# Reshaping a nanobody's interface with a Lachnotalea sporulation protein

The target is a sporulation protein from Lachnotalea sp. AF33-28, or possibly one domain of it: MIKGGAALFDAVQIYMNGNQSLYIENYKGLIHYTDQLIRIQAKKYKISVVGQELNIAAYTNEEMQITGFITDIRFEY

The starting binder is a nanobody: QVQLAESGGGLVQPGGSLRLSCSASGGISSLNSVGWYRQAPGKQRELVASIILNLGDLTNYADSVKGRFTISRDNVEKRVYLEMNNLKPEDTAVYYCNAARGSSEYWGQGTQVTVSS

Here is the predicted structure of the unmutated complex.
């Protein structure tokens, strides 16, 4: 987990440990959550995480951790 | 297959209120999440609000509607609502219900909301 101040600008920060763990910071909210699709609202785009056995292992005001078998990450405007 | 249907749109004066409803064939209990989107003419479709049904009804709102709009579910009628208060001309758009289950995503046909004096 990366410590430090939140991004001071509009960008979401994504950190991955292989294809089975993903950390997201500076998001606006969660749009969809299934075991195959997690969609997250950022300021100017949406991020779709596609895979299998997806789980939100942590969800705070500052950070989200997604675990599972991630196959695709899409930026949708 | 899930079919979504929106209702409750209409014409309202600025400052007014409307409540949109989204129903799903077979009810909403099998859905993981429901969202409301809107699209004004010439603009991209944008998220308005979402509710994550399998995560304790966790909600998310666009900044432009926070404090004015509320997304919720009906435990009995198996519907998701968007309660829109203090409506502004900028809220004029077609409003779409969107839902997810597993690997599938579903969209309604849309309902028009017009805010005009």
């Amino acid at each position: 987990m990366i410590k430090g101040g939140a991004a001071l600008f509009d960008a979401v920060q994504i950190y991955m440990n292989g294809n089975q763990s993903l950390y997201i910071e500076n998001y606006k909210g969660l749009i969809h959550y299934t075991d195959q699709l997690i969609r997250i609202q950022a300021k100017k785009y949406k991020i779709s995480v596609v895979g299998q056995e997806l789980n939100i292992a942590a969800y705070t005001n500052e950070e989200m951790q997604i675990t599972g078998f991630i196959t695709d990450i899409r930026f949708e405007y | 297959q899930v079919q979504l249907a929106e209702s409750g749109g209409g014409l309202v004066q600025p400052g007014g209120s409307l409540r949109l409803s989204c129903s799903a064939s077979g009810g909403i209990s099998s859905l993981n999440s429901v969202g409301w989107y809107r699209q004004a003419p010439g603009k991209q479709r944008e998220l308005v609000a979402s509710i994550i049904l399998n995560l304790g009804d966790l909600t998310n709102y666009a900044d432009s509607v926070k404090g004015r709009f509320t997304i919720s579910r009906d435990n009995v009628e198996k519907r998701v609502y968007l309660e829109m208060n203090n409506l502004k001309p900028e809220d004029t758009a077609v409003y779409y219900c969107n839902a997810a289950r597993g690997s599938s995503e579903y969209w309604g046909q849309g309902t028009q909301v017009t805010v005009s004096s």

The site centres on target residues Lys28 to Thr34, a stretch of strand that includes Leu30, Ile31, His32 and Tyr33. The target's Gln36, Leu37, Arg39, Gln41 and Lys46 extend this mixed greasy and polar surface.

All structures and outcomes here are computed predictions that no measurement has verified. Numbering runs sequentially along each chain, without an antibody scheme, and residues belong to the binder unless marked as the target's. Each round applies swaps to the best design so far, the incumbent, and is judged against it.

## 1. Ser50Arg and Asn54Gln

Do these CDR2 swaps make the binder less effective?

Result: Yes, predicted binding is weaker.

Ser50 hydrogen-bonds to the backbone of target Leu30 and rests against target Ile31, while Asn54 grazes target Tyr33. The variant has no reliable pose. A long, charged arginine may fit poorly against the strand, though either swap could be responsible.

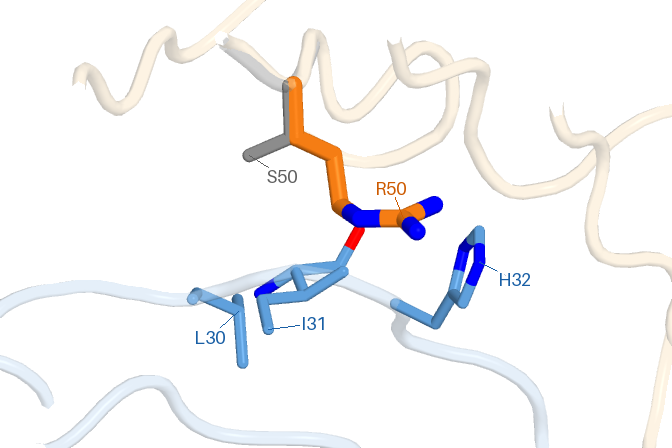
Ser50Arg is overlaid on the incumbent's pose, with the old side chain gray, the new one orange, and target Leu30, Ile31 and His32 blue. Dashes in these pictures mark polar contacts in a single prediction; the text follows the consensus of the predictions, so the two can differ.

## 2. Gly35Leu and Ser103Lys

What does this pair do to affinity?

Result: It lowers predicted affinity.

Gly35 in CDR1 only brushes target His32, and Ser103 in CDR3 lies against target Gln36. Leucine may need room that glycine does not, but the variant's placement is too uncertain to tell.

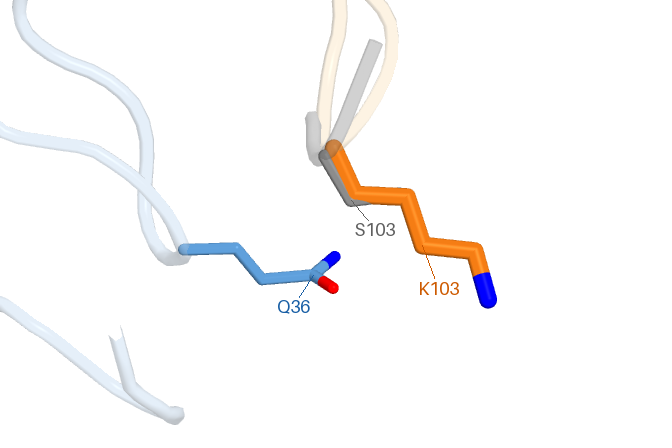
Ser103Lys is overlaid on the incumbent's pose beside target Gln36.

## 3. Leu55Met, Asn98His and Ala100Leu

Does binding get worse or better with this trio?

Result: Worse, the prediction says.

Leu55 in CDR2 contacts target Tyr33. In CDR3, Asn98 hydrogen-bonds to target His32 and Ala100 leans on it. No dependable pose emerges. Enlarging two neighbours of one histidine could crowd it or cost the hydrogen bond.

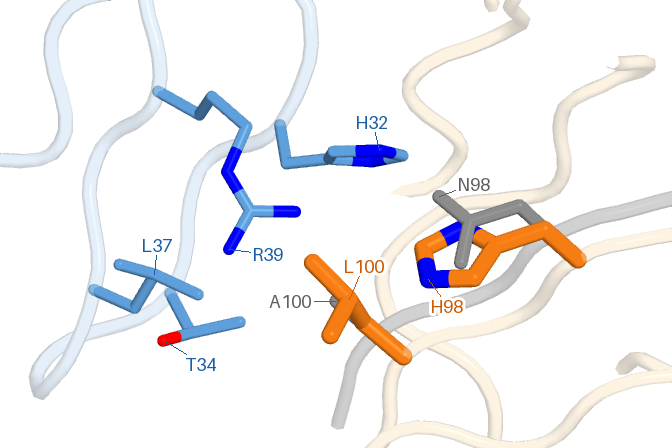
Ala100Leu and Asn98His appear with target His32, Thr34, Leu37 and Arg39.

## 4. Leu58Met and Ser103Thr

Do these swaps leave the binder less effective?

Result: Yes, it is expected to bind less well.

Leu58 in CDR2 meets target Tyr59, and Ser103 meets target Gln36. Both swaps roughly preserve chemistry while altering shape, yet the variant cannot be placed with confidence. The contacts do not explain why.

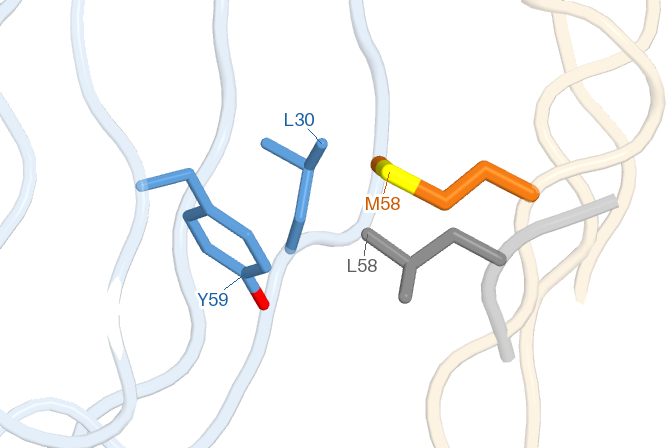
Leu58Met is shown with target Leu30 and Tyr59.

## 5. Asn32Ala, Gly35Tyr and Arg101Lys

What happens to affinity with these three?

Result: Computed affinity falls.

Asn32 in CDR1 sits against target Thr34, which Arg101 in CDR3 only skims. The new contacts are uncertain. Alanine may give up packing, and tyrosine at 35, like leucine earlier, may be too large beside target His32.

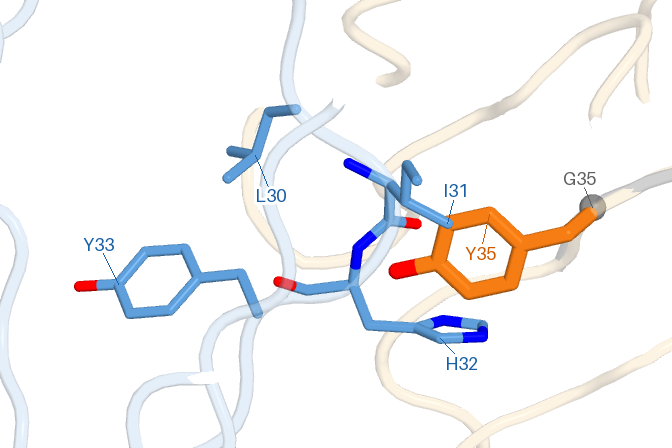
Gly35Tyr is overlaid on the incumbent's pose near target Leu30 through Tyr33.

## 6. Ser33Thr and Ser103Val

Is binding worse or better with both serines replaced?

Result: Worse, as modelled.

Ser33 in CDR1 both hydrogen-bonds to target His32 and nestles against it. Threonine's extra methyl could disturb that fit, while valine removes a hydroxyl beside target Gln36. Without a trustworthy pose, both explanations stay open.

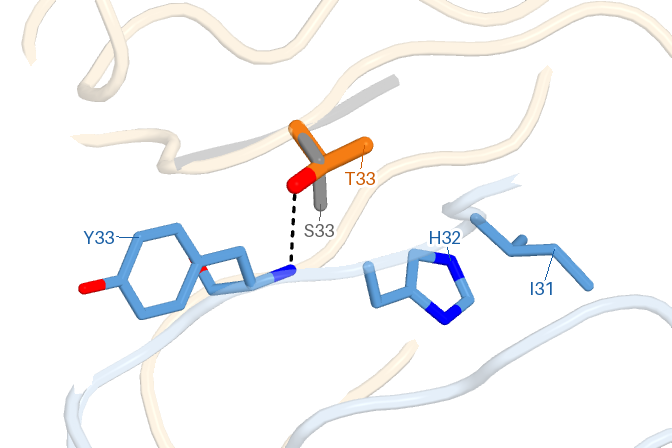
Ser33Thr appears with target Ile31, His32 and Tyr33.

## 7. Ser33Leu and Asn54Leu

Do two new leucines make the binder less effective?

Result: Yes, modelled binding weakens, so the starting design remains the incumbent.

Leucine's side chain cannot reproduce Ser33's hydrogen bond to target His32, and at 54 it replaces a polar group at the edge of target Tyr33. Lost polarity is a plausible cause, although the variant finds no convincing pose.

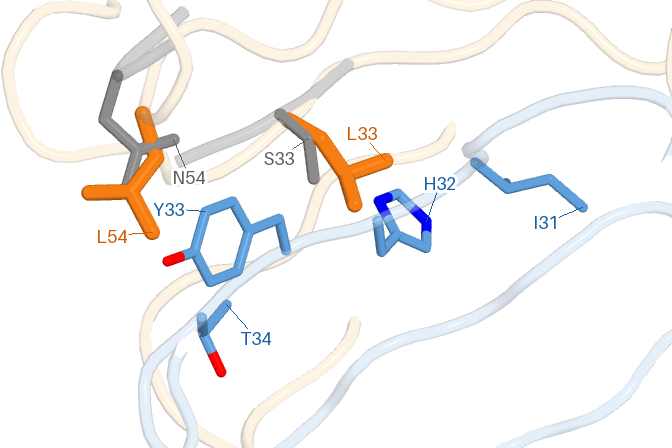
Asn54Leu and Ser33Leu are overlaid on the incumbent's pose by target Ile31 through Thr34.

## 8. Ala100Leu

What does this swap alone do to affinity?

Result: It raises predicted affinity, and the variant becomes the incumbent.

Like alanine, Leu100 lies against target His32, and it probably covers more of the ring. Elsewhere, Asn32 gains contact with target His32, Leu58 reaches target Leu30, and Ser33 hydrogen-bonds to the backbone of target Ile31. In exchange, Ser50 loses its hydrogen bond and Ile52 lets go of target His32 and Tyr33. Round 3's loss therefore probably involves its other swaps, alone or combined with this one.

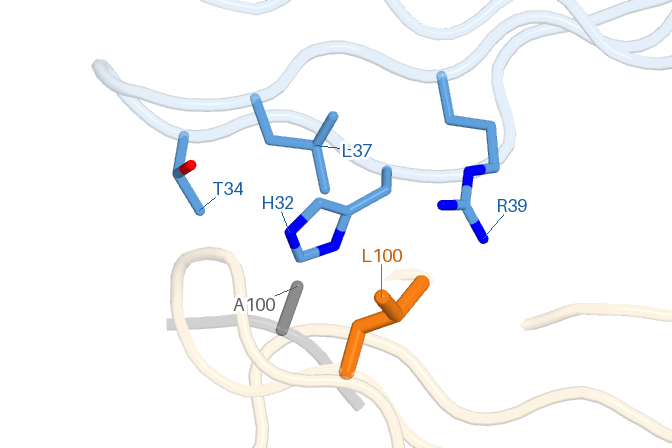
Ala100Leu is shown among target His32, Thr34, Leu37 and Arg39.

## 9. Ile52Leu

Does binding get worse or better with this CDR2 swap?

Result: Most likely neither, by prediction, and the incumbent stays.

Leu52 keeps isoleucine's contacts with target Leu30 and Ile31 and adds target His32. Framework Asn60 gains a hydrogen bond to the backbone of target Leu30, but Ser33 loses its bond to target Ile31 and its packing against target His32. These changes may simply cancel.

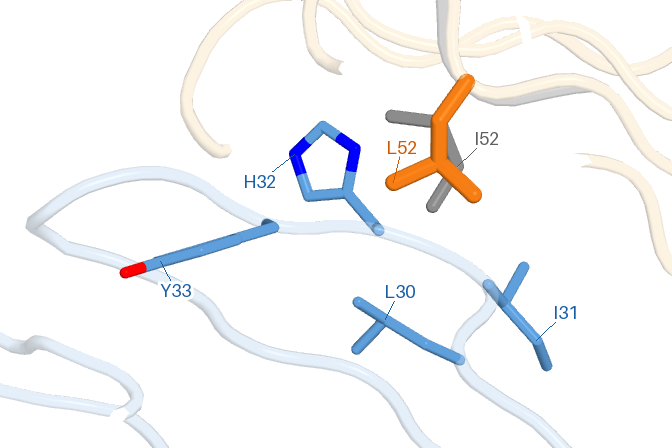
Ile52Leu appears beside target Leu30 through Tyr33.

## 10. Ser50Trp

Does tryptophan here make the binder less effective?

Result: Yes, predicted binding is far weaker.

In this incumbent, Ser50 makes only glancing contact with target Leu30 and Ile31. That might look like a gap to fill, but the variant has no credible pose, suggesting too little room for a double ring.

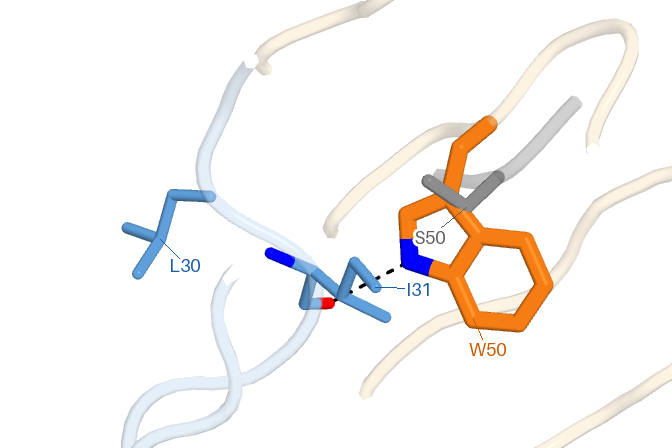
Ser50Trp is shown with target Leu30 and Ile31.

## 11. Glu105Tyr

What does this CDR3 swap do to affinity?

Result: It sharply lowers computed affinity.

Glu105 forms a salt bridge with target Arg39. Neutral tyrosine cannot supply that charge pairing, and the binder's position becomes uncertain. The bridge is probably an important anchor, though the ring's bulk may also hurt.

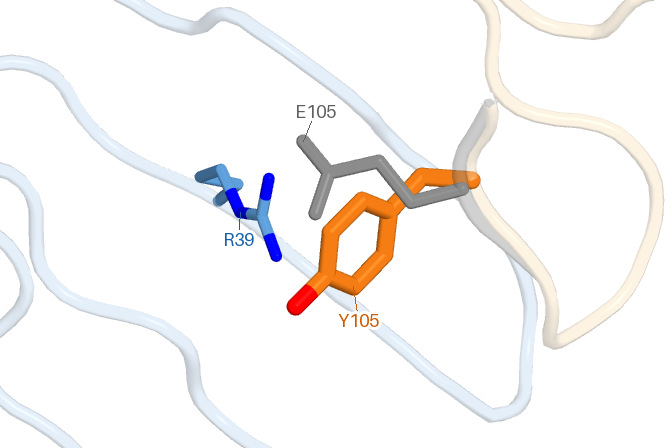
Glu105Tyr is overlaid on the incumbent's pose next to target Arg39.

## 12. Ser50Asp

Is binding worse or better with aspartate at 50?

Result: Much worse, in the prediction.

Serine's light touch on target Leu30 and Ile31 again gives way to an unreliable pose. Aspartate is fairly small, so size alone is an unlikely explanation. Burying a charge beside hydrophobic residues may be costly, which would also fit the arginine variant.

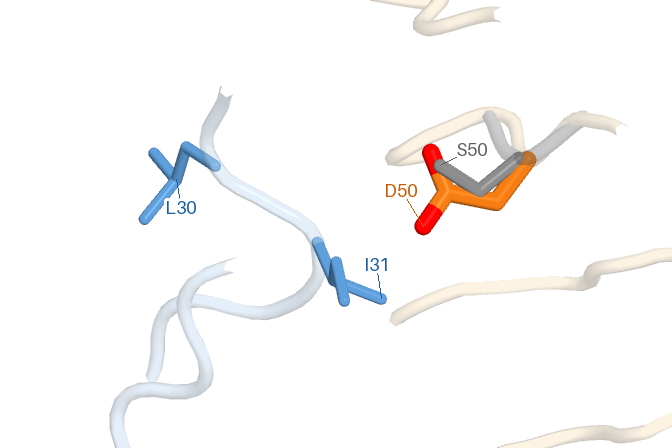
Ser50Asp is overlaid on the incumbent's pose by target Leu30 and Ile31.

## 13. Ser33Thr and Leu100Ala

Does this pair render the binder less effective?

Result: Yes, expected binding drops steeply.

Ser33 hydrogen-bonds to target His32 and the backbone of target Ile31, while Leu100 covers that histidine. The variant cannot be reliably positioned. Restoring alanine undoes round 8, and the size of the drop hints that threonine carries its own cost.

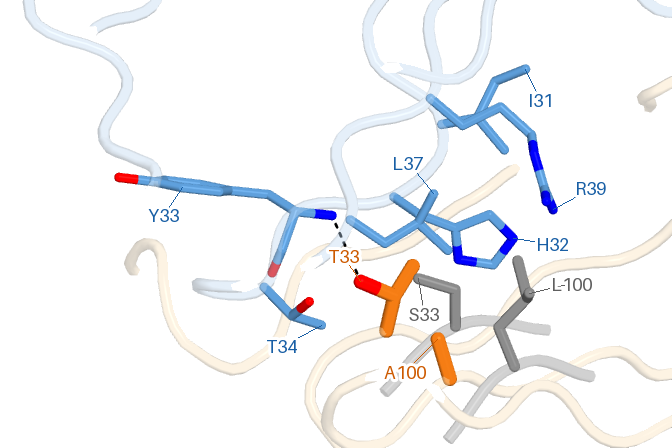
Ser33Thr and Leu100Ala appear with target Ile31 through Thr34, Leu37 and Arg39.

## 14. Ile52Trp and Ser103His

What do these two rings do to affinity?

Result: They greatly reduce modelled affinity.

Ile52 fits against target Leu30 and Ile31, whereas Ser103 scarcely reaches target Gln36 and Leu37. Tryptophan may overfill an occupied space, but with two swaps and no clear pose, that is conjecture.

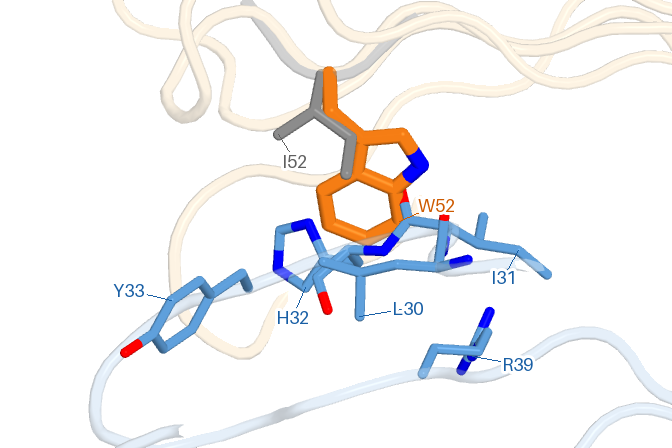
Ile52Trp is overlaid on the incumbent's pose with target Leu30 through Tyr33 and Arg39.

## 15. Ser33Asp and Ser103Ala

Does binding get worse or better with these swaps?

Result: Far worse, as computed.

Aspartate replaces the serine that hydrogen-bonds to target Ile31 and His32, and its charged side chain cannot donate a hydrogen bond. Alanine alters only a marginal contact with target Gln36 and Leu37. Position 33 seems the likelier cause, though the new geometry is unresolved.

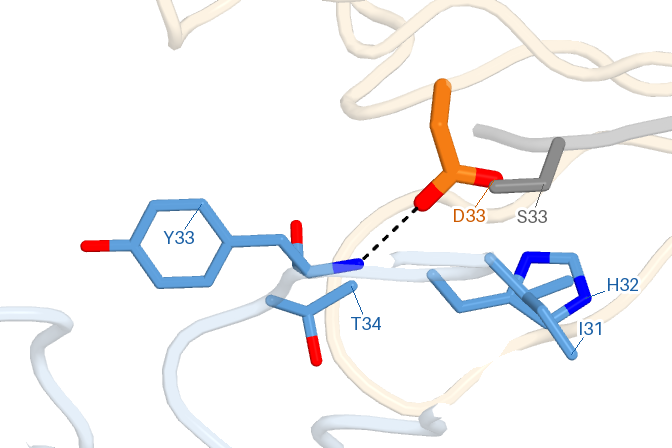
Ser33Asp is shown beside target Ile31 through Thr34.

## 16. Gly102Asn and Ser103Leu

Do these adjacent CDR3 swaps make the binder less effective?

Result: No, predicted binding is far stronger, and both join Leu100 in the incumbent.

Asn102 retains glycine's backbone hydrogen bond to target His32, adds a hydrogen bond to target Thr34 and settles against target Gln36. Leu103 turns serine's faint contact with target Gln36 and Leu37 into proper packing. An amide suits a hydroxyl partner and one leucine suits another, so both swaps may contribute, but their shares are unknown.

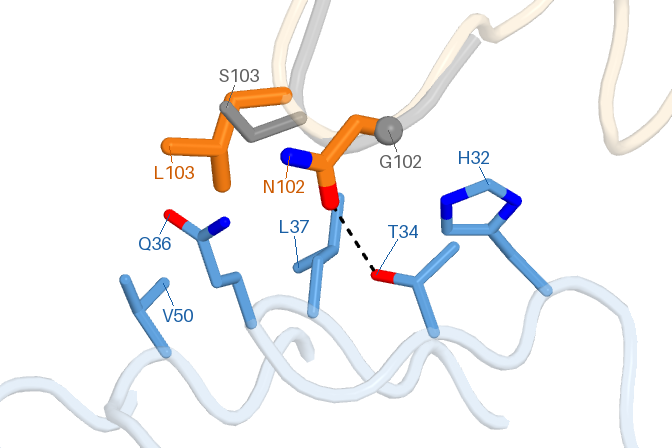
Gly102Asn and Ser103Leu appear with target His32, Thr34, Gln36, Leu37 and Val50.

## 17. Ile52Leu

What does this swap do to affinity alongside the remodelled CDR3?

Result: Nothing meaningful. Predicted affinity holds steady, and the incumbent keeps Ile52.

Leucine again adds target His32 to its contacts with target Leu30 and Ile31. Asn60 gains packing against target Gly29 and a hydrogen bond to the backbone of target Leu30, while Ser33 loses packing against target His32. Extra contacts need not mean a better design.

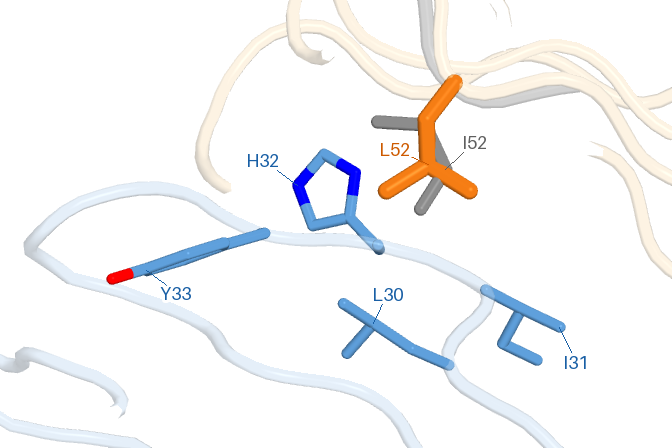
Ile52Leu is shown with target Leu30 through Tyr33.

## 18. Asn32Asp, Ser50Pro and Ile52Leu

Is binding worse or better with this combination?

Result: Better, by prediction, and all three swaps are kept.

Asp32 preserves contact with target His32 and Thr34, Pro50 rests on target Ile31 as serine does in the incumbent, and Leu52 again adds target His32. Framework Leu47 gains contact with target Ile31. Ser33 loses its bond to target Ile31 and its packing against target His32, and framework Tyr37 loses a hydrogen bond to target Lys46.

Since Ile52Leu alone is neutral, the gain probably needs at least one of its companions. Compact, uncharged proline may suit a spot where arginine, tryptophan and aspartate fare badly, but the contacts do not settle it.

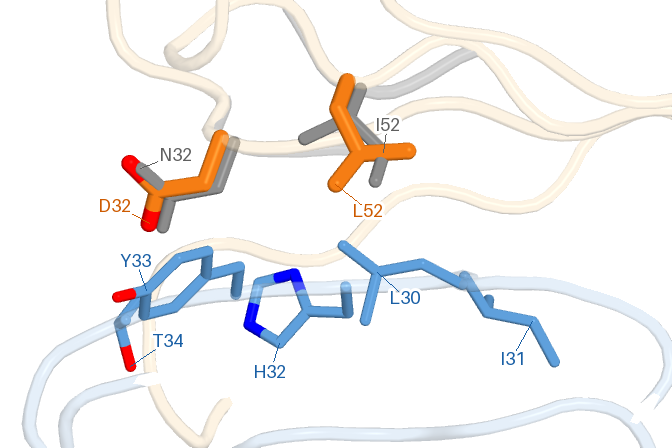
Ile52Leu and Asn32Asp appear with target Leu30 through Thr34.

## The best design

The round 18 design is the overall best, with far stronger predicted binding than the start. It carries Asn32Asp, Ser50Pro, Ile52Leu, Ala100Leu, Gly102Asn and Ser103Leu, and its interface is modelled with confidence.

Its sequence is: QVQLAESGGGLVQPGGSLRLSCSASGGISSLDSVGWYRQAPGKQRELVAPILLNLGDLTNYADSVKGRFTISRDNVEKRVYLEMNNLKPEDTAVYYCNALRNLSEYWGQGTQVTVSS

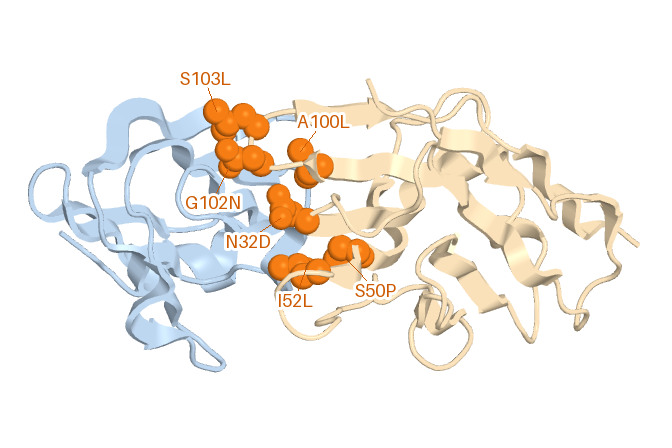
The whole complex shows the target in pale blue and the binder in pale orange, with side chains changed from the start as orange spheres.

## What this target wants

The predictions favor a binder that surrounds target His32, with leucine at 100, a small hydrogen-bonding serine at 33 and a backbone hydrogen bond from 102. Along target Leu30 and Ile31, they favor a compact, uncharged residue at 50 and isoleucine or leucine at 52, supported by framework Leu47 and Asn60. In CDR3, they favor pairing Asn102 with Leu103 across target Thr34, Gln36 and Leu37, and keeping Glu105 opposite target Arg39.

The clearest things to avoid are bulk or charge at 50 and trading away the acid at 105. Large residues at 35, tryptophan at 52 and replacements for Ser33 also look unfavorable, though that evidence comes only from combined swaps.